Nanobody design against a Lysinibacillus homeodomain protein

The starting design was a nanobody of 124 residues with no reliably predicted position on its target, a phBC6A51-type homeodomain-containing protein from Lysinibacillus. All structures and binding effects here came from calculation, not experiment. Residues are numbered sequentially along each chain, without an antibody numbering scheme.

Target: MIYEKRFYKAYLVPDTEKARLMRELKGHEAKVTTIILLAQNDGYLTQEQVAQLVGVTRMTLYRWRHYDYVYQYELERQYDLMSEHYSREFRRSSRRKLSAESIMSDYDNVMMMMGLT

Starting nanobody: QVQLQESGGGLVQAGESLRLSCAASGGTSSTFIMGWFRQAPGKEREFVASIIPSIGLTYAMDFVKGRFTISRDNSKNTLYLQMNSLKPEDTAVYYCAAMSEVGNMKTPSSYDYWGQGTQVTVSS

Modelled complex:
């Protein structure tokens, strides 16, 4: 089976969870948007592209990921939710298109990008 | 080059609904983001909502959240804006736009292609 990079659109963050994120990040819309994008991203978007979508620099996004503890906590939380979704999609997708190695590699890359080393 | 043509505008009363369409043609496979903007008389063009068609990710401004829904029919290369519970403040020319290279999805200058616009007028 040939691996295809993808964005996990089948799991969309509910509006109630988006509202909770907005409260926890003190109304910082760009931070909330990048958390959602990063949690759903399986190598489809680069860090530069994620930053460009919300109108910030790659360095600003780097600083959020590495030095903003609330951002890190909320991103990790969203990734944990997506990790359960990846497990369901992995079982379905491994019968069709995706390899287990590609999914786990992208998961490890996202954890490293969140600065959780 | 991508060509965009809006339709479905008109005059409606407050509380009514309207569905705008944007037909896309001419190399649409290179389009990364599609969106809707609006411009009221004497005001700057304002972002309303966008979609990344390849993954179906949508984003909409709070002032329309719960009332407007952006969607796309990939088989027809058509972008839609369903507008419910319309208010006089929604009166504007509505524009369909497309972005071929990633940029800020709220910023008009990030969009390479624009439709001619369709007038929406909401009377009280």
């Amino acid at each position: 089976m040939i691996y295809e990079k993808r964005f996990y659109k089948a799991y969309l963050v509910p509006d109630t969870e988006k509202a909770r994120l907005m409260r926890e990040l003190k109304g910082h819309e760009a931070k909330v948007t990048t958390i959602i994008l990063l949690a759903q991203n399986d190598g489809y978007l680069t860090q530069e592209q994620v930053a460009q979508l919300v109108g910030v620099t790659r360095m600003t996004l780097y600083r959020w990921r590495h030095y903003d503890y609330v951002y890190q906590y909320e991103l990790e939380r969203q990734y944990d939710l997506m990790s359960e979704h990846y497990s369901r999609e992995f079982r379905r997708s491994s019968r069709r298109k995706l390899s287990a190695e590609s999914i786990m590699s992208d998961y490890d890359n996202v954890m490293m990008m969140m600065g959780l080393t | 080059q991508v060509q965009l043509q809006e339709s479905g505008g008109g005059l409606v009363q407050a509380g009514e609904s309207l569905r705008l369409s944007c037909a896309a043609s001419g190399g649409t496979s290179s389009t990364f983001i599609m969106g809707w903007f609006r411009q009221a008389p004497g005001k700057e063009r304002e972002f309303v909502a966008s979609i990344i068609p390849s993954i179906g990710l949508t984003y909409a401004m709070d002032f329309v959240k719960g009332r407007f829904t952006i969607s796309r029919d990939n088989s027809k290369n058509t972008l839609y804006l369903q507008m419910n519970s319309l208010k006089p403040e929604d009166t504007a020319v509505y524009y369909c736009a497309a972005m071929s290279e990633v940029g800020n999805m709220k910023t008009p200058s990030s969009y390479d292609y624009w439709g001619q616009g369709t007038q929406v007028t909401v009377s009280s």

The first candidate changed G to W at position 103 and N to G at position 104, both in CDR3, and scored below the start. It added a bulky ring and removed the adjacent amide, but neither version had a dependable pose, so contacts could not explain the drop.

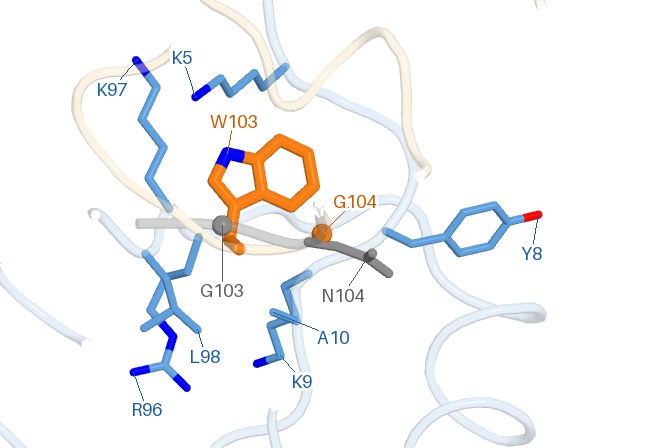
G to W at 103 and N to G at 104, old binder overlaid on the new pose, with old side chains gray, new ones orange and target residues, including Y8, K9 and R96, blue. The close-ups each come from a single predicted structure, whose polar contacts are dashed; a bond that most other predictions lack is treated as absent in the text.

Changing I to V at position 55 in CDR2, with G to Q at position 103, was inferior by the score. The binder still had no settled placement from which to judge the shorter side chain or the new amide.

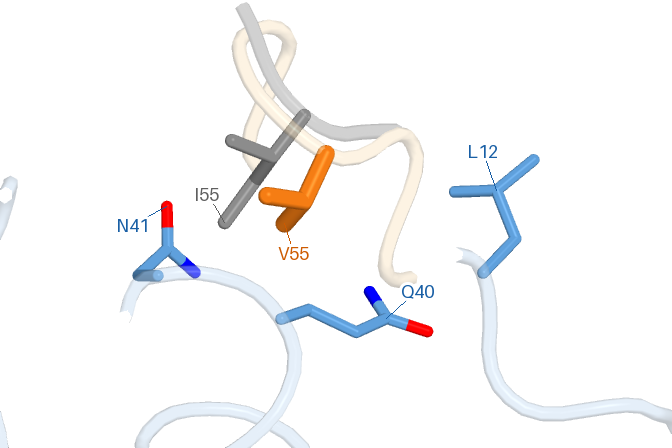
I to V at 55, old binder overlaid on the new pose, with target L12, Q40 and N41.

With M to F at position 105 in CDR3, the nanobody was expected to be a weaker binder. A flexible side chain became a rigid ring, and the pose stayed uncertain.

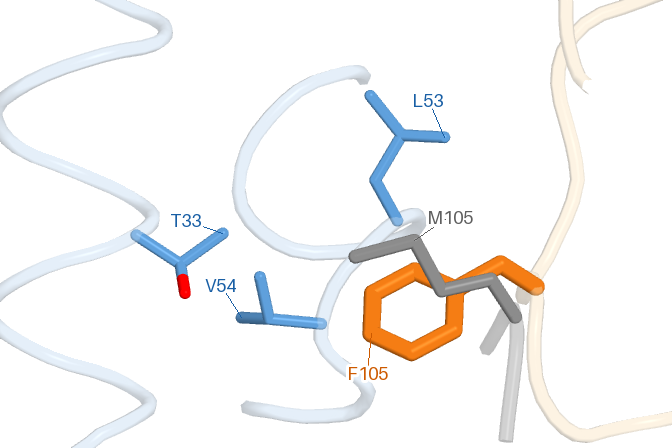
M to F at 105, with target T33, L53 and V54.

Substituting F to I at position 32 in CDR1 scored above the start, and this became the working design. A credible pose emerged, although I32 itself only grazed target Y44. So light a contact hardly explained the gain; removing the ring may have let the neighboring loops settle against the target.

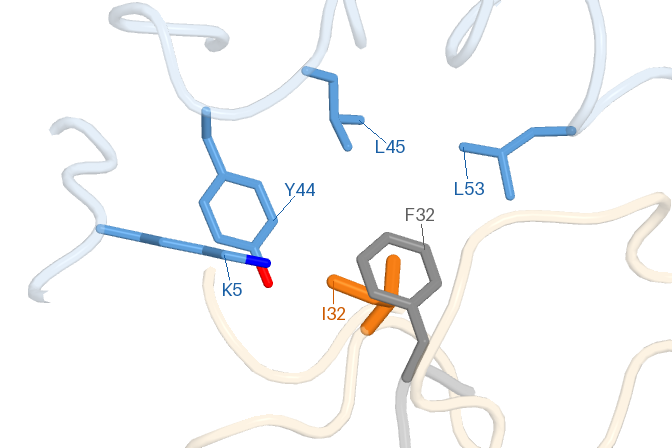
F to I at 32, with target K5, Y44, L45 and L53.

The pair Y to K at position 59 in CDR2 and N to Y at position 104 scored far below the working design. Binder Y59 had packed against and hydrogen-bonded to target E29, while N104 had brushed target Q52, L53 and G55. The pose became unreliable, even though lysine could in principle pair with E29. Either substitution might have been responsible.

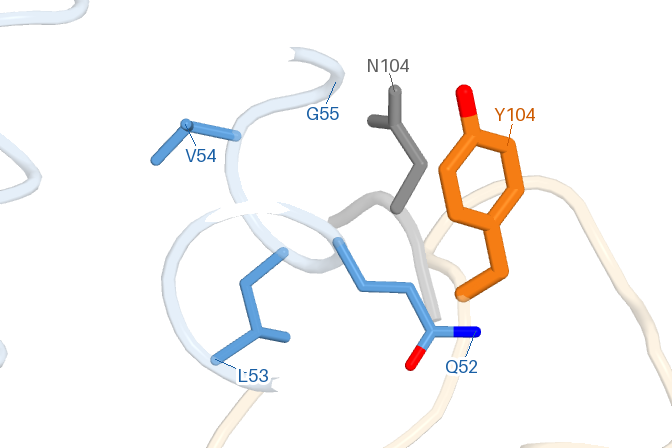
N to Y at 104, with target Q52, L53, V54 and G55.

M to F at position 105, now made on the I32 background, was expected to give a much weaker binder. M105 had rested against target L53 and shared a backbone-to-backbone hydrogen bond with it. With phenylalanine there was no dependable pose, suggesting that a ring fitted poorly where the two backbones met.

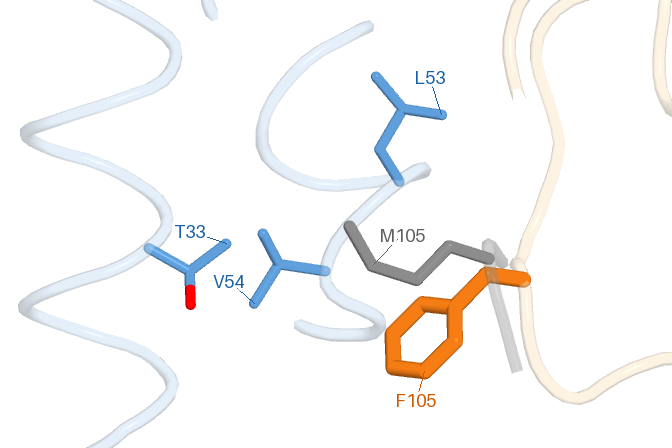
M to F at 105, with target T33, L53 and V54.

A candidate with I to T at position 55 was far inferior by the score. I55 had packed against target F7 and Q40, and the threonine version could not be placed with confidence. The smaller, more polar side chain probably gave up needed nonpolar contact.

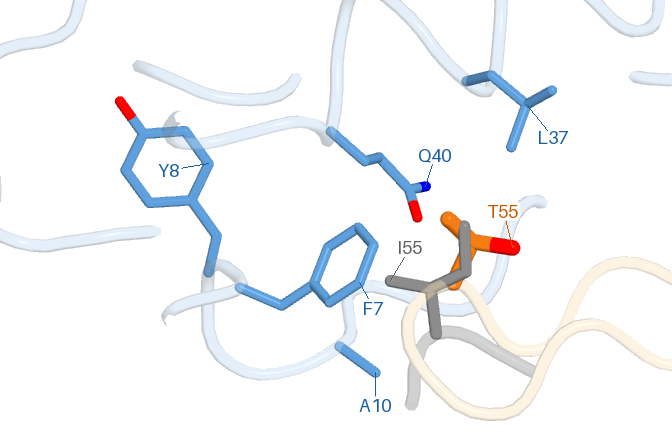
I to T at 55, variant overlaid on the earlier design's pose, with target F7, L37 and Q40.

Changing V to S at position 102 in CDR3 scored well below the working design. V102 had lain against target Q49 and L53, and the defined pose disappeared with it. Serine presumably offered too little hydrophobic surface to cover the leucine.

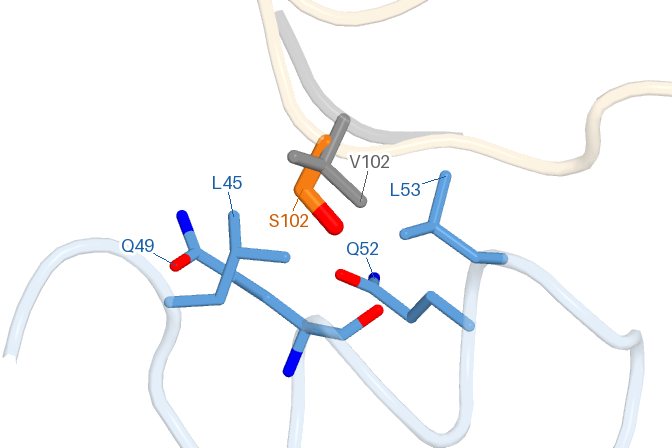
V to S at 102, variant overlaid on the earlier design's pose, with target L45, Q49, Q52 and L53.

Together, G to P at position 56 in CDR2 and G to F at position 103 were expected to make a far weaker binder. The glycines had made only glancing contacts, G56 with target L12 and G103 with target Q52 and L53, and the variant's placement was uncertain. Proline restricts the backbone and phenylalanine needs room, so either could have disturbed its loop.

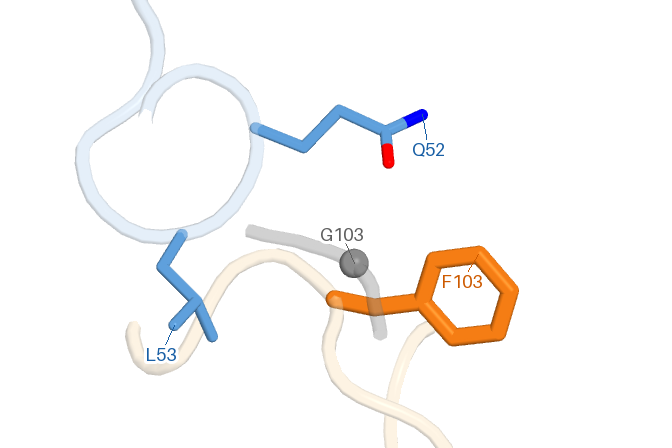
G to F at 103, variant overlaid on the earlier design's pose, with target Q52 and L53.

The substitution L to H at position 57 in CDR2 was greatly inferior by the score. L57 had sat against target I36 and L37, and no trustworthy pose remained with histidine. A polar ring likely suited this hydrophobic stretch of helix poorly.

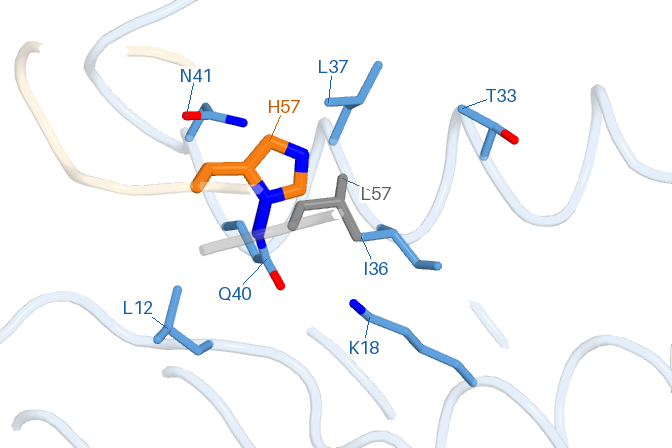
L to H at 57, with target residues including I36, L37 and Q40.

With Y to F at position 59, the candidate scored about level with the working design and was not kept. The ring lost its hydroxyl and its contacts with target E29, and packed against target T33 and L37 instead. Binder N104 also gained a backbone-to-backbone hydrogen bond with target Q52. The bond to E29 thus seemed dispensable, perhaps because these contacts compensated.

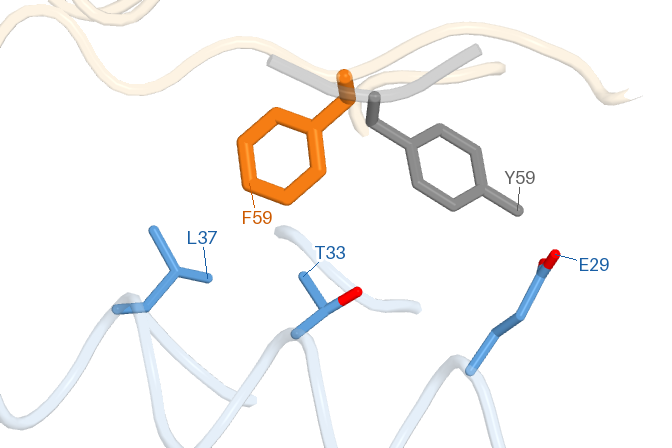
Y to F at 59, with target E29, T33 and L37.

Changing S to Q at position 54 and G to D at position 56, both in CDR2, was expected to yield a stronger binder, and both were carried forward. S54 had packed against target F7, and the longer Q54 reached K9 as well. Where G56 had skimmed target L12, D56 made a backbone hydrogen bond to target K18. Either addition could have helped.

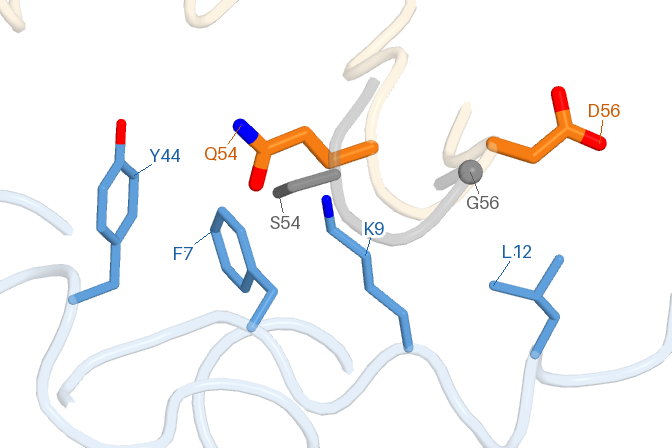
S to Q at 54 and G to D at 56, with target F7, K9, L12 and Y44.

The combination of I to V at position 33 in CDR1 and I to V at position 52 in CDR2 was superior by the score and became the working design. Position 33 eased from packing against target L53 to a faint touch, position 52 moved from target L37 to F7, and binder Q54 lost target K9. These contacts did not account for the gain, though smaller side chains may have relieved crowding.

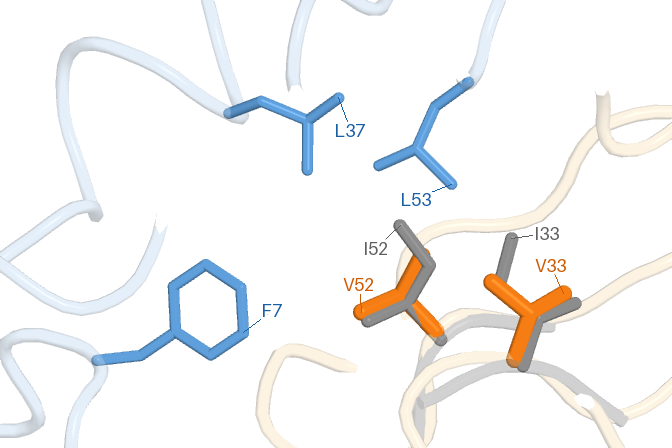
I to V at 52 and at 33, with target F7, L37 and L53.

A candidate with L to V at position 57 and E to S at position 101 in CDR3 scored above the working design and replaced it. The pose shifted. V57 kept the leucine's contacts with target I36 and L37 and added Q40, while position 101 had no persistent contact before or after. Binder Q54 traded target F7 for Y44, I55 gained a backbone hydrogen bond to target Q40 and packing against N41, and D56 lost its bond to target K18. The compact valine may have seated CDR2 better, but removing the charge at 101 could also have contributed.

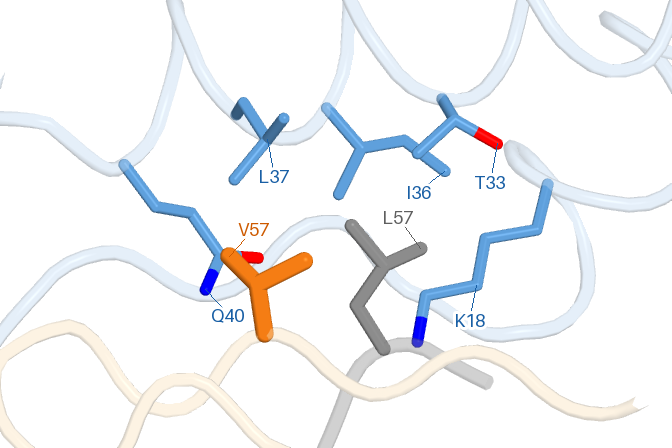
L to V at 57, with target K18, T33, I36, L37 and Q40.

With V to I at position 52 and G to A at position 103, the expected binding was essentially unchanged, and the working design stayed. I52 added target L45 to the valine's light contacts with L37, Y44 and L53. A103, like the glycine, only grazed target Q52 and L53. The extra methyl groups appeared to be tolerated without adding firm packing.

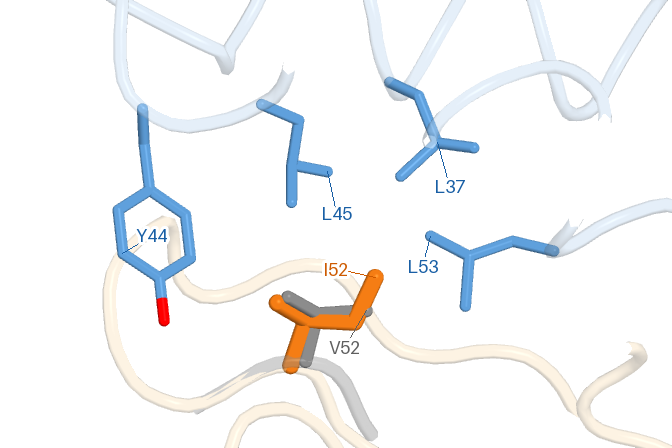
V to I at 52, with target L37, Y44, L45 and L53.

The best design overall carried I32, V33, V52, Q54, D56, V57 and S101. It scored far above the start, and its interface was predicted with confidence.

Final nanobody: QVQLQESGGGLVQAGESLRLSCAASGGTSSTIVMGWFRQAPGKEREFVASIVPQIDVTYAMDFVKGRFTISRDNSKNTLYLQMNSLKPEDTAVYYCAAMSSVGNMKTPSSYDYWGQGTQVTVSS

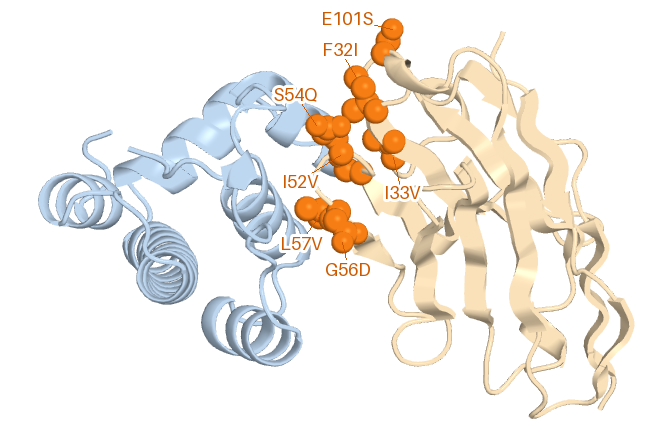
The whole final complex, target pale blue and binder pale orange, with side chains that differ from the start as orange spheres.

On this largely helical site, the predictions favored an interface carried by CDR2 and CDR3. In CDR2, they favored an aliphatic residue such as V57 against target I36, L37 and Q40, and a hydrophobic I55 against target Q40, N41 and Y44. Binder Q54 also packed against Y44, and both I55 and D56 made backbone hydrogen bonds to Q40. Either tyrosine or phenylalanine served at 59. Target E29 bonded to binder Y59 and formed a salt bridge with framework K65, with the like charge of framework D62 nearby as an untested liability.

In CDR3, the predictions favored nonpolar V102 and flexible M105 against target L53, with N104 and M105 pairing backbone to backbone with target Q52 and L53. In CDR1, they preferred isoleucine to phenylalanine at 32. They disfavored polar replacements such as T55, H57 and S102, and phenylalanine at 105. Glycine or alanine looked the safer choice at 103, although the larger residues there were only tried alongside other substitutions.